# Side-chain substitutions in a minibinder against a Methanobacteriaceae cofactor biosynthesis domain

## Target and site

The target was a dinitrogenase iron-molybdenum cofactor biosynthesis domain-containing protein from Methanobacteriaceae, of which the sequence used may represent a single domain. The site comprised two helical stretches and an adjoining loop.

Target sequence: MKIAVASSGDDIKSEASRFFGRAQFFIIAEIKNGKIEFFKSVANSATSESSGAGIKAAQLIANEGVDAIISTAIGPNAFELLNNLNIKIYKSTQGSVEENLKLFNQGKLQEVTSPATTRGRRGGRIL

Starting minibinder, 65 residues: SFFSDEEKERIKKIIRKIVLILIELFMYYTRRVKAGEDIRRSREIIKIIDAIIKILGEMLDELDQ

Co-folded model of the target and the binder:
């Protein structure tokens, strides 16, 4: 099972990011039998910037061939893209990437099954 | 604004469908580059796809305002 985690750094001991679209890195982990068999980091080119960061982050994640992501709040556009790409979304908790992966393996992270707001949403960009 | 909330939602749905198609094409050409096939042409196509996705992402954010 391949999982992406929004991360503030390039290692599994880094803190999970408080952002999806503007996370500094994504840690791509392969999990087998509840253990991390392999991981790599992907720098997120969308992080510095401009509108569309959530869309760009979804593109990067899709290109890694992941089955799920672990992240904080995800905006409605990114949510819809990931959902249509059959990528499951789990809500991260405060702590490291490694701690979030352990909680995921224990079934303790909640799956996000709907967008943060309805389709009329205006205002703040949660990317 | 020029568009009602309902019109904005319809436009956003269309843009998202286009973005999904472009992401699938991006993945296809990225795999060709990784496999060493048609590298120069595939890299040019990837750059065009990236530029279009960026524009569409900006439009989605604008419509969310």
């Amino acid at each position: 099972m391949k999982i992406a985690v929004a991360s503030s750094g390039d290692d599994i001991k880094s803190e999970a990011s408080r952002f999806f679209g503007r996370a500094q890195f994504f840690i791509i982990a392969e999990i087998k039998n509840g253990k991390i068999e392999f991981f790599k980091s992907v720098a997120n080119s969308a992080t510095s910037e401009s509108s569309g960061a959530g869309i760009k982050a979804a593109q990067l994640i899709a290109n890694e061939g992941v089955d799920a992501i672990i992240s904080t709040a995800i905006g409605p556009n990114a949510f819809e893209l990931l959902n249509n790409l059959n990528i499951k979304i789990y809500k991260s908790t405060q702590g490291s990437v490694e701690e979030n992966l352990k909680l995921f393996n224990q079934g303790k992270l909640q799956e996000v099954t709907s967008p943060a707001t309805t389709r009329g949403r205006r205002g703040g960009r949660i990317l | 604004s020029f568009f009602s909330d309902e019109e904005k939602e319809r436009i956003k749905k269309i843009i998202r469908k286009i973005v999904l198609i472009l992401i699938e094409l991006f993945m296809y050409y990225t795999r060709r580059v990784k496999a060493g096939e048609d590298i120069r042409r595939s890299r040019e196509i990837i750059k065009i796809i990236d530029a279009i996705i960026k524009i569409l992402g900006e439009m989605l954010d604008e419509l969310d305002q």

On the target, the loop carried E49, S51 and G52. One helical stretch presented I55, K56, Q59, A62 and N63, and the other P76, N77, E80, L81, N84 and L85. The binder faced them with helices 1 and 2.

Nothing was measured at the bench: all structures and effects on binding were computed. Each round modified the best design so far, termed the baseline, and was compared with it. Substitution positions always refer to the binder.

## Helix 1 opposite target N77 to L85

Round 1 substituted V to I at position 19, where the valine had rested against target L81. The change was predicted to be tolerated, with no clear gain, and the baseline was kept. Isoleucine retained L81 and also reached target I55, so there appeared to be room for an extra carbon but little reward for it.

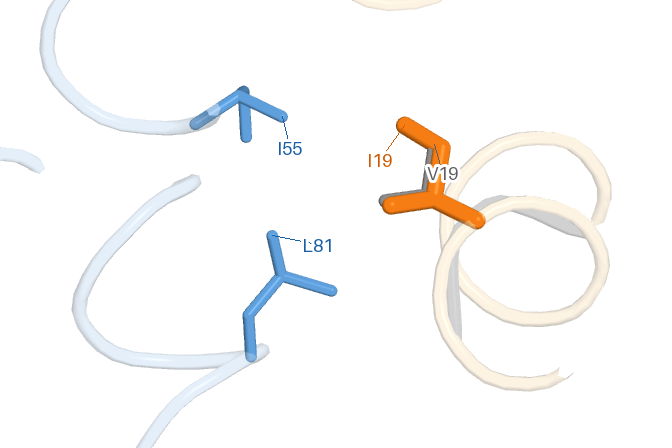
V to I at position 19 beside target I55 and L81, with the old side chain in gray, the new one in orange and target residues in blue. Throughout, dashed lines are the polar contacts of just the one model drawn; some don't hold up in repeat predictions, and the text doesn't count them.

Round 2 introduced R to Y at position 16. The arginine had formed a hydrogen bond with target N77 and lain against target E80. This substitution was computed to be favorable, and the variant became the baseline. Tyrosine preserved both interactions and added packing against N77. Its rigid ring probably offered a better surface than the flexible arginine while still carrying a group able to form hydrogen bonds.

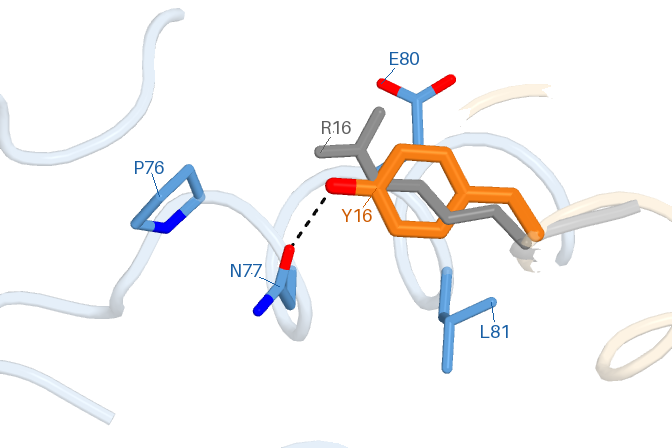
R to Y at position 16, with target P76, N77, E80 and L81.

Round 3 combined V to Q at position 19 with I to Q at position 23. The valine had touched target L81, and the isoleucine target Q59 and L85. The pair was predicted to be severely damaging and was discarded. The variant could not be placed reliably on the target, so its contacts were unknown. Polar amides plausibly suited this leucine-rich surface poorly, although the two effects could not be separated.

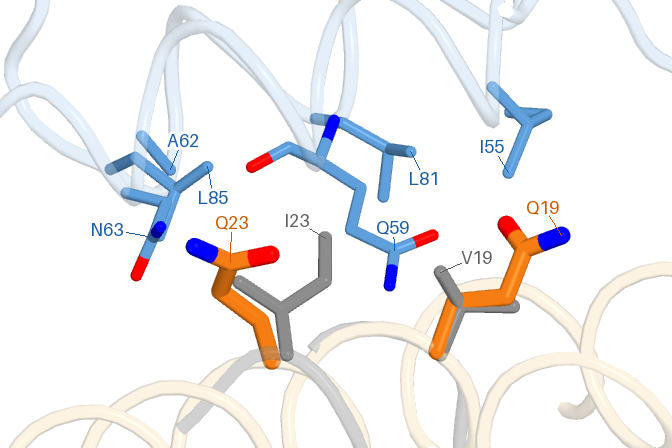
V to Q at position 19 and I to Q at position 23, overlaid on the earlier design's pose, with target I55, Q59, A62, N63, L81 and L85.

## Helix 2 and the target surface around I55

In round 4, the substitution was I to L at position 49, a helix 2 residue with no persistent target contact. It was computed to be neutral and was not adopted. Leucine likewise made no lasting contact, consistent with a conservative exchange outside the interface. Elsewhere, binder I23 gained target L81 and binder E58 settled against target S51, without evident benefit.

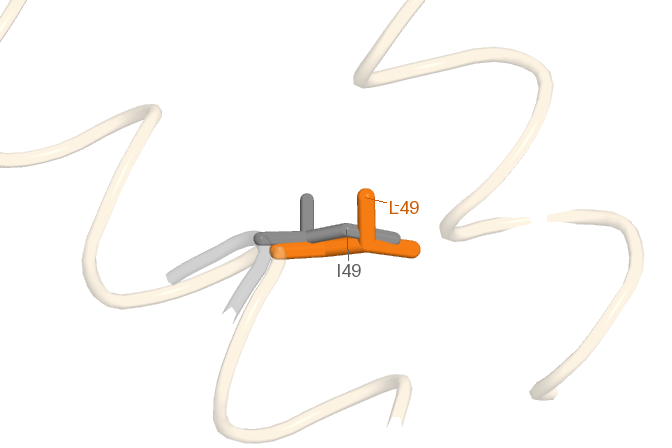
I to L at position 49, with no target residue near enough to be drawn.

Round 5 made the substitution L to F at position 60, where leucine had fitted against target I55 and N77. The result was computed to be strongly unfavorable, and leucine stayed. Phenylalanine kept N77 but lost I55, and binder D64 lost its hydrogen bond to N77. New helix 1 contacts, from Y16 and I23 to target L81 and a hydrogen bond from T30 to target N63, did not compensate. The broad ring probably fitted badly in a space suited to a smaller aliphatic group.

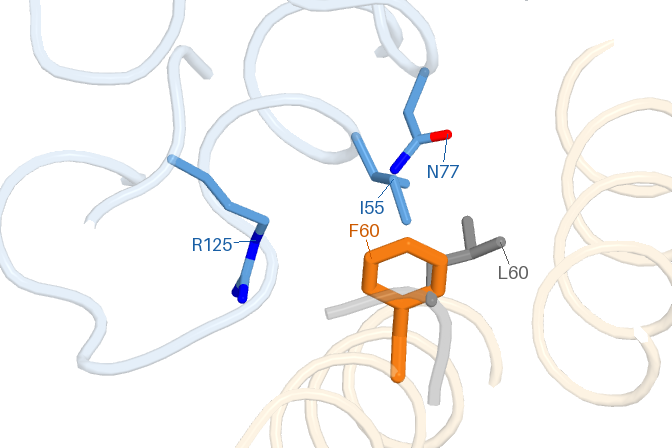
L to F at position 60, with target I55, N77 and R125.

Round 6 tested E to Q at position 58, whose glutamate only grazed target S51. Removing the charge was predicted to be tolerated, and the baseline stood. Glutamine made the same marginal contact, suggesting that the carboxylate contributed little.

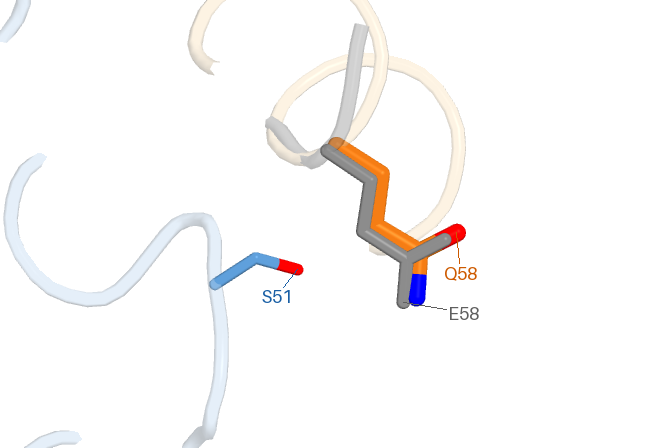
E to Q at position 58, with target S51.

## The margins of the interface

Round 7 substituted L to A at position 20 on helix 1, where leucine had contacted target L81, N84 and L85. The truncation was computed to be neutral and was not carried forward. Alanine still touched N84 and L85, while binder I23 picked up L81. This neighbor may have covered for the missing bulk.

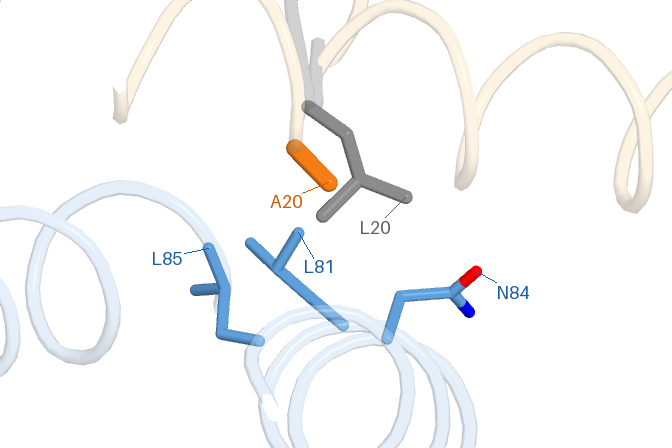
L to A at position 20, with target L81, N84 and L85.

Round 8 introduced E to V at position 58, again replacing the glutamate that skimmed target S51. Valine was predicted to be tolerated, leaving the baseline unchanged. It sat more firmly against S51, and binder D61 exchanged its packing on that serine for a hydrogen bond. With acidic, amide and nonpolar side chains faring alike, position 58 seemed to be permissive.

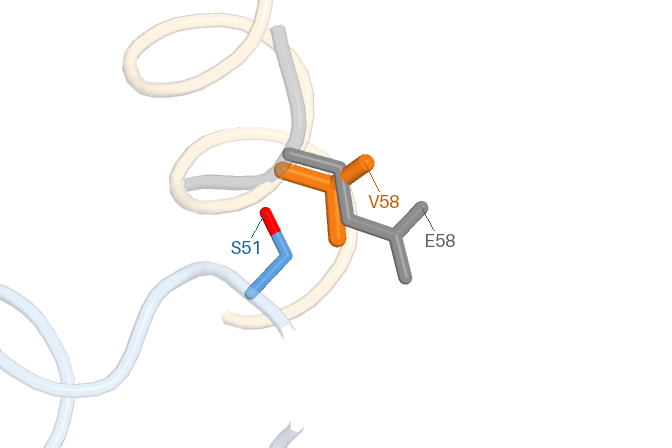
E to V at position 58, with target S51.

Round 9 paired F to N at position 26 with T to Y at position 30, both on helix 1. The phenylalanine had lain across target Q59 and N63, and the threonine against N63. Together they were computed to be unfavorable, and neither substitution was kept. Binder Y30 maintained contact with N63, but N26 scarcely reached either target residue, and the salt bridge from binder D50 to target K56 disappeared. Loss of the flat aromatic surface at position 26 was a plausible cause, though the bulkier tyrosine could also have shifted the helices.

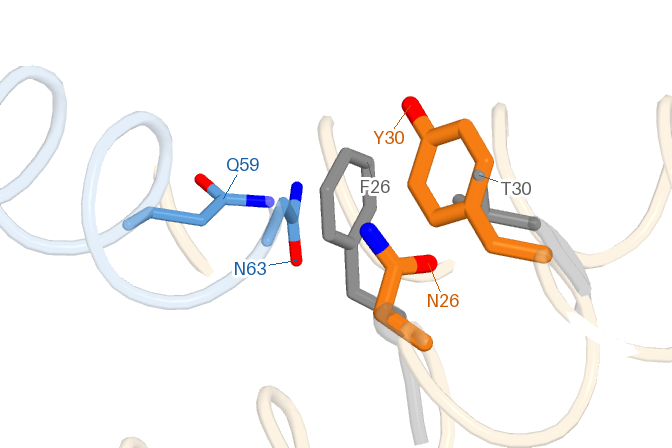
F to N at position 26 and T to Y at position 30, with target Q59 and N63.

In round 10, the change was D to W at position 64, near the end of helix 2, where aspartate had hydrogen-bonded to target N77. It was predicted to be damaging and was dropped. Tryptophan kept a hydrogen bond to N77 and added packing against target P76 and R125, while binder D61 also bonded to N77. These contacts did not explain the decline; the lost charge or added bulk may have carried a cost.

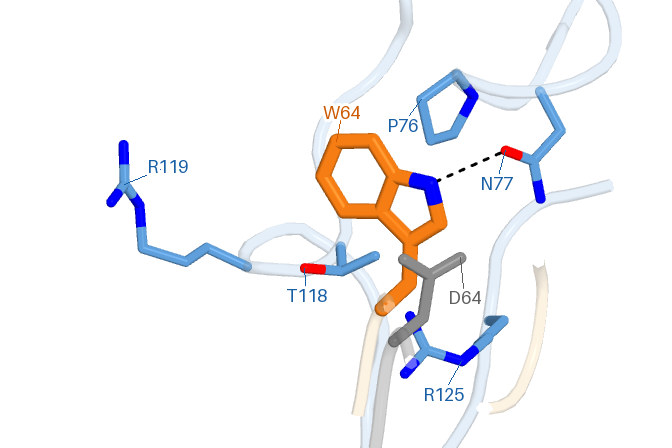
D to W at position 64, with target P76, N77, T118, R119 and R125.

## The center of the interface, around target I55 and Q59

Round 11 joined K to P at position 17 with I to V at position 23. The lysine had made no lasting target contact, whereas the isoleucine had touched target Q59 and L85. The combination was predicted to be advantageous, and both substitutions entered the baseline alongside Y16.

Binder P17 remained out of steady contact, and V23 kept Q59 while trading L85 for target L81. Nearby, binder V19 gained target I55 and binder L20 released L81. On helix 2, E58 lay against target S51 and near the similarly charged target E49. The smaller valine may have let helix 1 settle differently, or proline, which usually disturbs helices, may have altered its course. Neither substitution was tested alone, so neither could be credited.

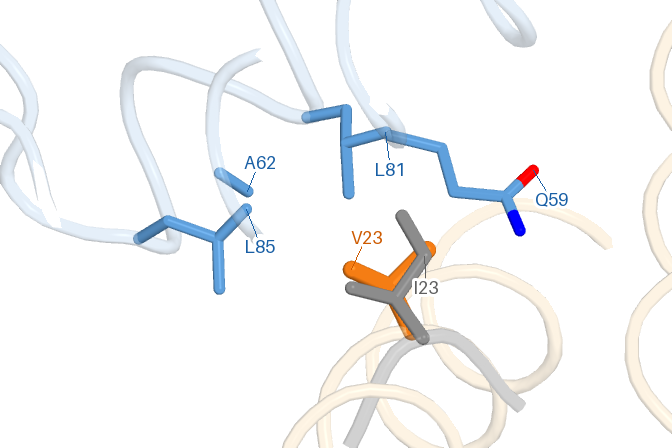
I to V at position 23, with target Q59, A62, L81 and L85.

Round 12 substituted G to N at position 57 on helix 2, where glycine had lightly brushed target G52 and I55. This was computed to be highly unfavorable, and glycine was retained. Asparagine contacted both residues and hydrogen-bonded to the G52 backbone, but binder V19 lost target I55 and L81, and binder V23 lost target Q59. The added side chain probably acted as a wedge, making local contacts while lifting helix 1 away.

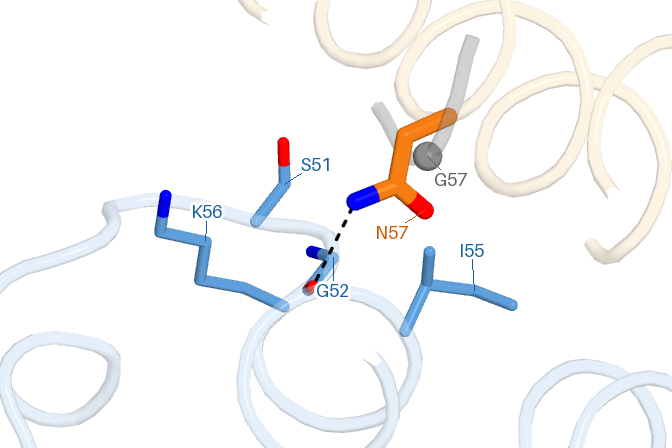
G to N at position 57, with target S51, G52, I55 and K56.

Round 13 examined I to N at position 53, a helix 2 residue that had leaned on target Q59. The substitution was predicted to be damaging and was not retained. Asparagine formed a hydrogen bond to Q59 in place of the packing, and binder L20 regained target L81, but binder D50 lost its salt bridge to target K56. Nonpolar packing seemed more useful here than a hydrogen bond, perhaps because it also steadied the nearby charge pair.

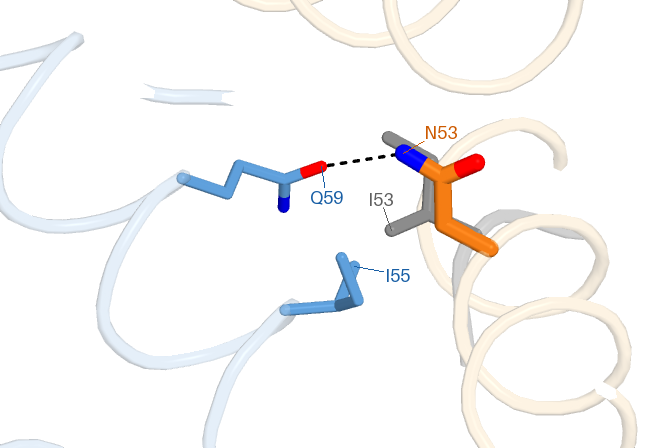
I to N at position 53, with target I55 and Q59.

## Contacts around target K56, A62 and N77

Round 14 combined D to K at position 50 with D to L at position 64. Binder D50 had formed a salt bridge with target K56 and a hydrogen bond with target Q59, and binder D64 a hydrogen bond with target N77. The double change was computed to be very unfavorable and was rejected. No dependable bound arrangement emerged. Lysine would be expected to repel K56, and a leucine side chain cannot hydrogen-bond to N77, but the share of each was unresolved.

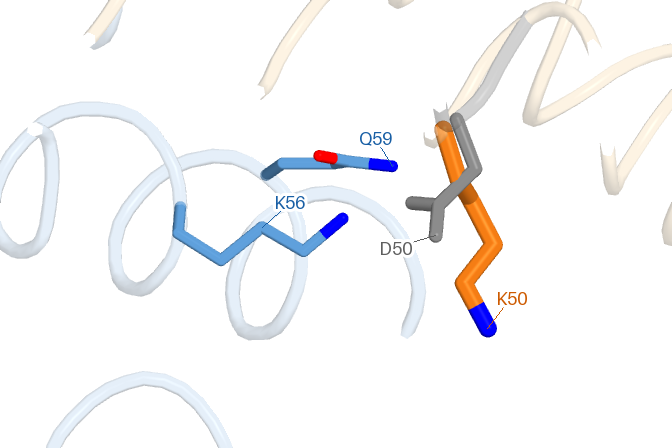
D to K at position 50, overlaid on the earlier design's pose, with target K56 and Q59.

Round 15 brought together M to I at position 27 on helix 1 and I to T at position 48 on helix 2. The methionine had touched target A62, while the isoleucine had no stable target partner. The pair was predicted to be tolerated, and the baseline remained. Binder I27 contacted target A62 and N63, and T48 stayed off the interface. Either nonpolar side chain apparently sufficed at position 27.

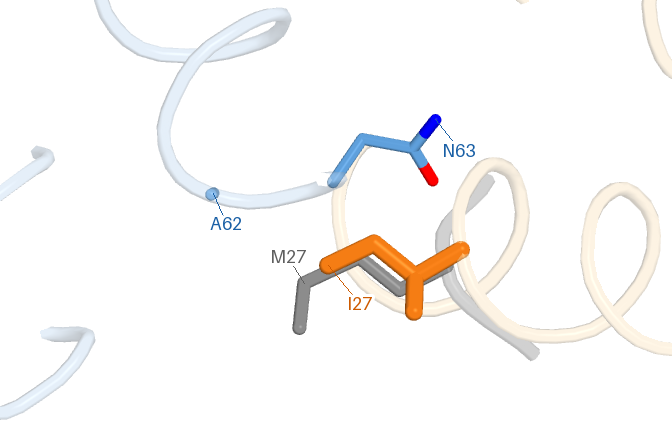
M to I at position 27, with target A62 and N63.

Round 16 made the substitutions Y to R at position 16 and D to Q at position 50. The tyrosine had hydrogen-bonded to target N77 and packed against N77 and E80; the aspartate had engaged target K56 and Q59. These changes were predicted to be severely damaging and were discarded. Arginine kept the hydrogen bond and the E80 contact but lost the N77 packing. Glutamine made no salt bridge and hardly reached Q59, while binder L20 regained target L81. Round 2 suggested that the reversion explained part of the decline, and the missing charge pair probably added to it.

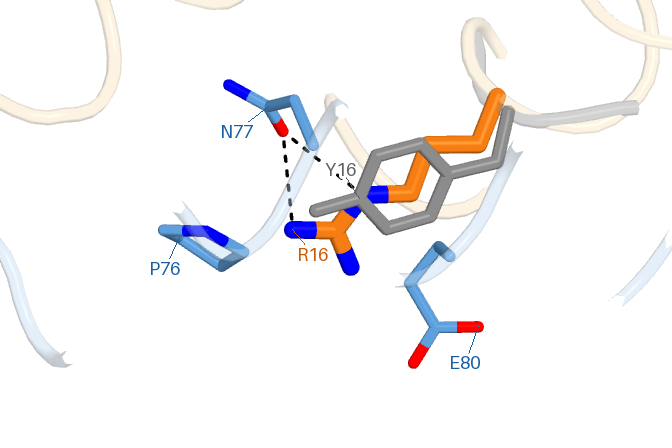
Y to R at position 16, with target P76, N77 and E80.

## The interface as a whole

The best design was the round 11 variant, carrying R to Y at position 16, K to P at position 17 and I to V at position 23. It was predicted to bind better than the starting design, and its interface was modelled with confidence. That interface also included a salt bridge from binder K54 to target E49, and hydrogen bonds from binder D61 to target N77 and the backbone of target G52.

Final sequence: SFFSDEEKERIKKIIYPIVLILVELFMYYTRRVKAGEDIRRSREIIKIIDAIIKILGEMLDELDQ

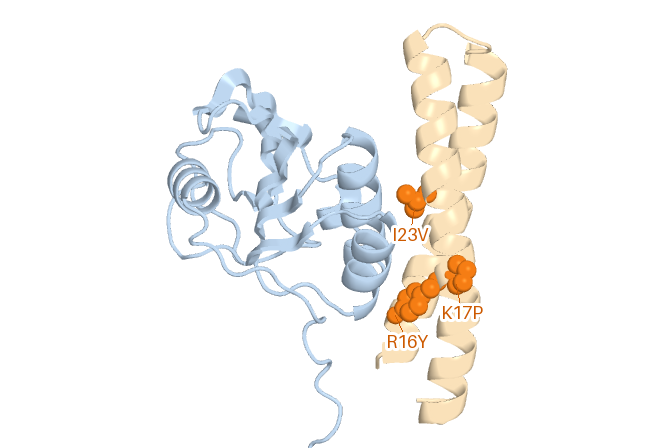
The final complex, with the target in pale blue, the binder in pale orange and side chains that differ from the start as orange spheres.

The predictions favored a closely fitted nonpolar center over target I55, Q59 and L81. On the binder, this meant valine or isoleucine at position 19, isoleucine at 53, leucine at 60 and glycine at 57, with valine at 23 supported only in combination with proline at 17. Around that center they favored tyrosine at position 16 and aspartate at 64, both facing target N77. Paired substitutions also pointed, less directly, to keeping aspartate at 50 opposite target K56, and phenylalanine at 26 with threonine at 30 beside target N63. Positions 20, 27, 48, 49 and 58 tolerated the replacements tried.

The predictions argued against amides in the nonpolar center, added bulk at positions 57, 60 and 64, and changes that broke the salt bridge to target K56. A new local contact generally did not improve computed binding when established packing or charge pairing was disrupted to accommodate it.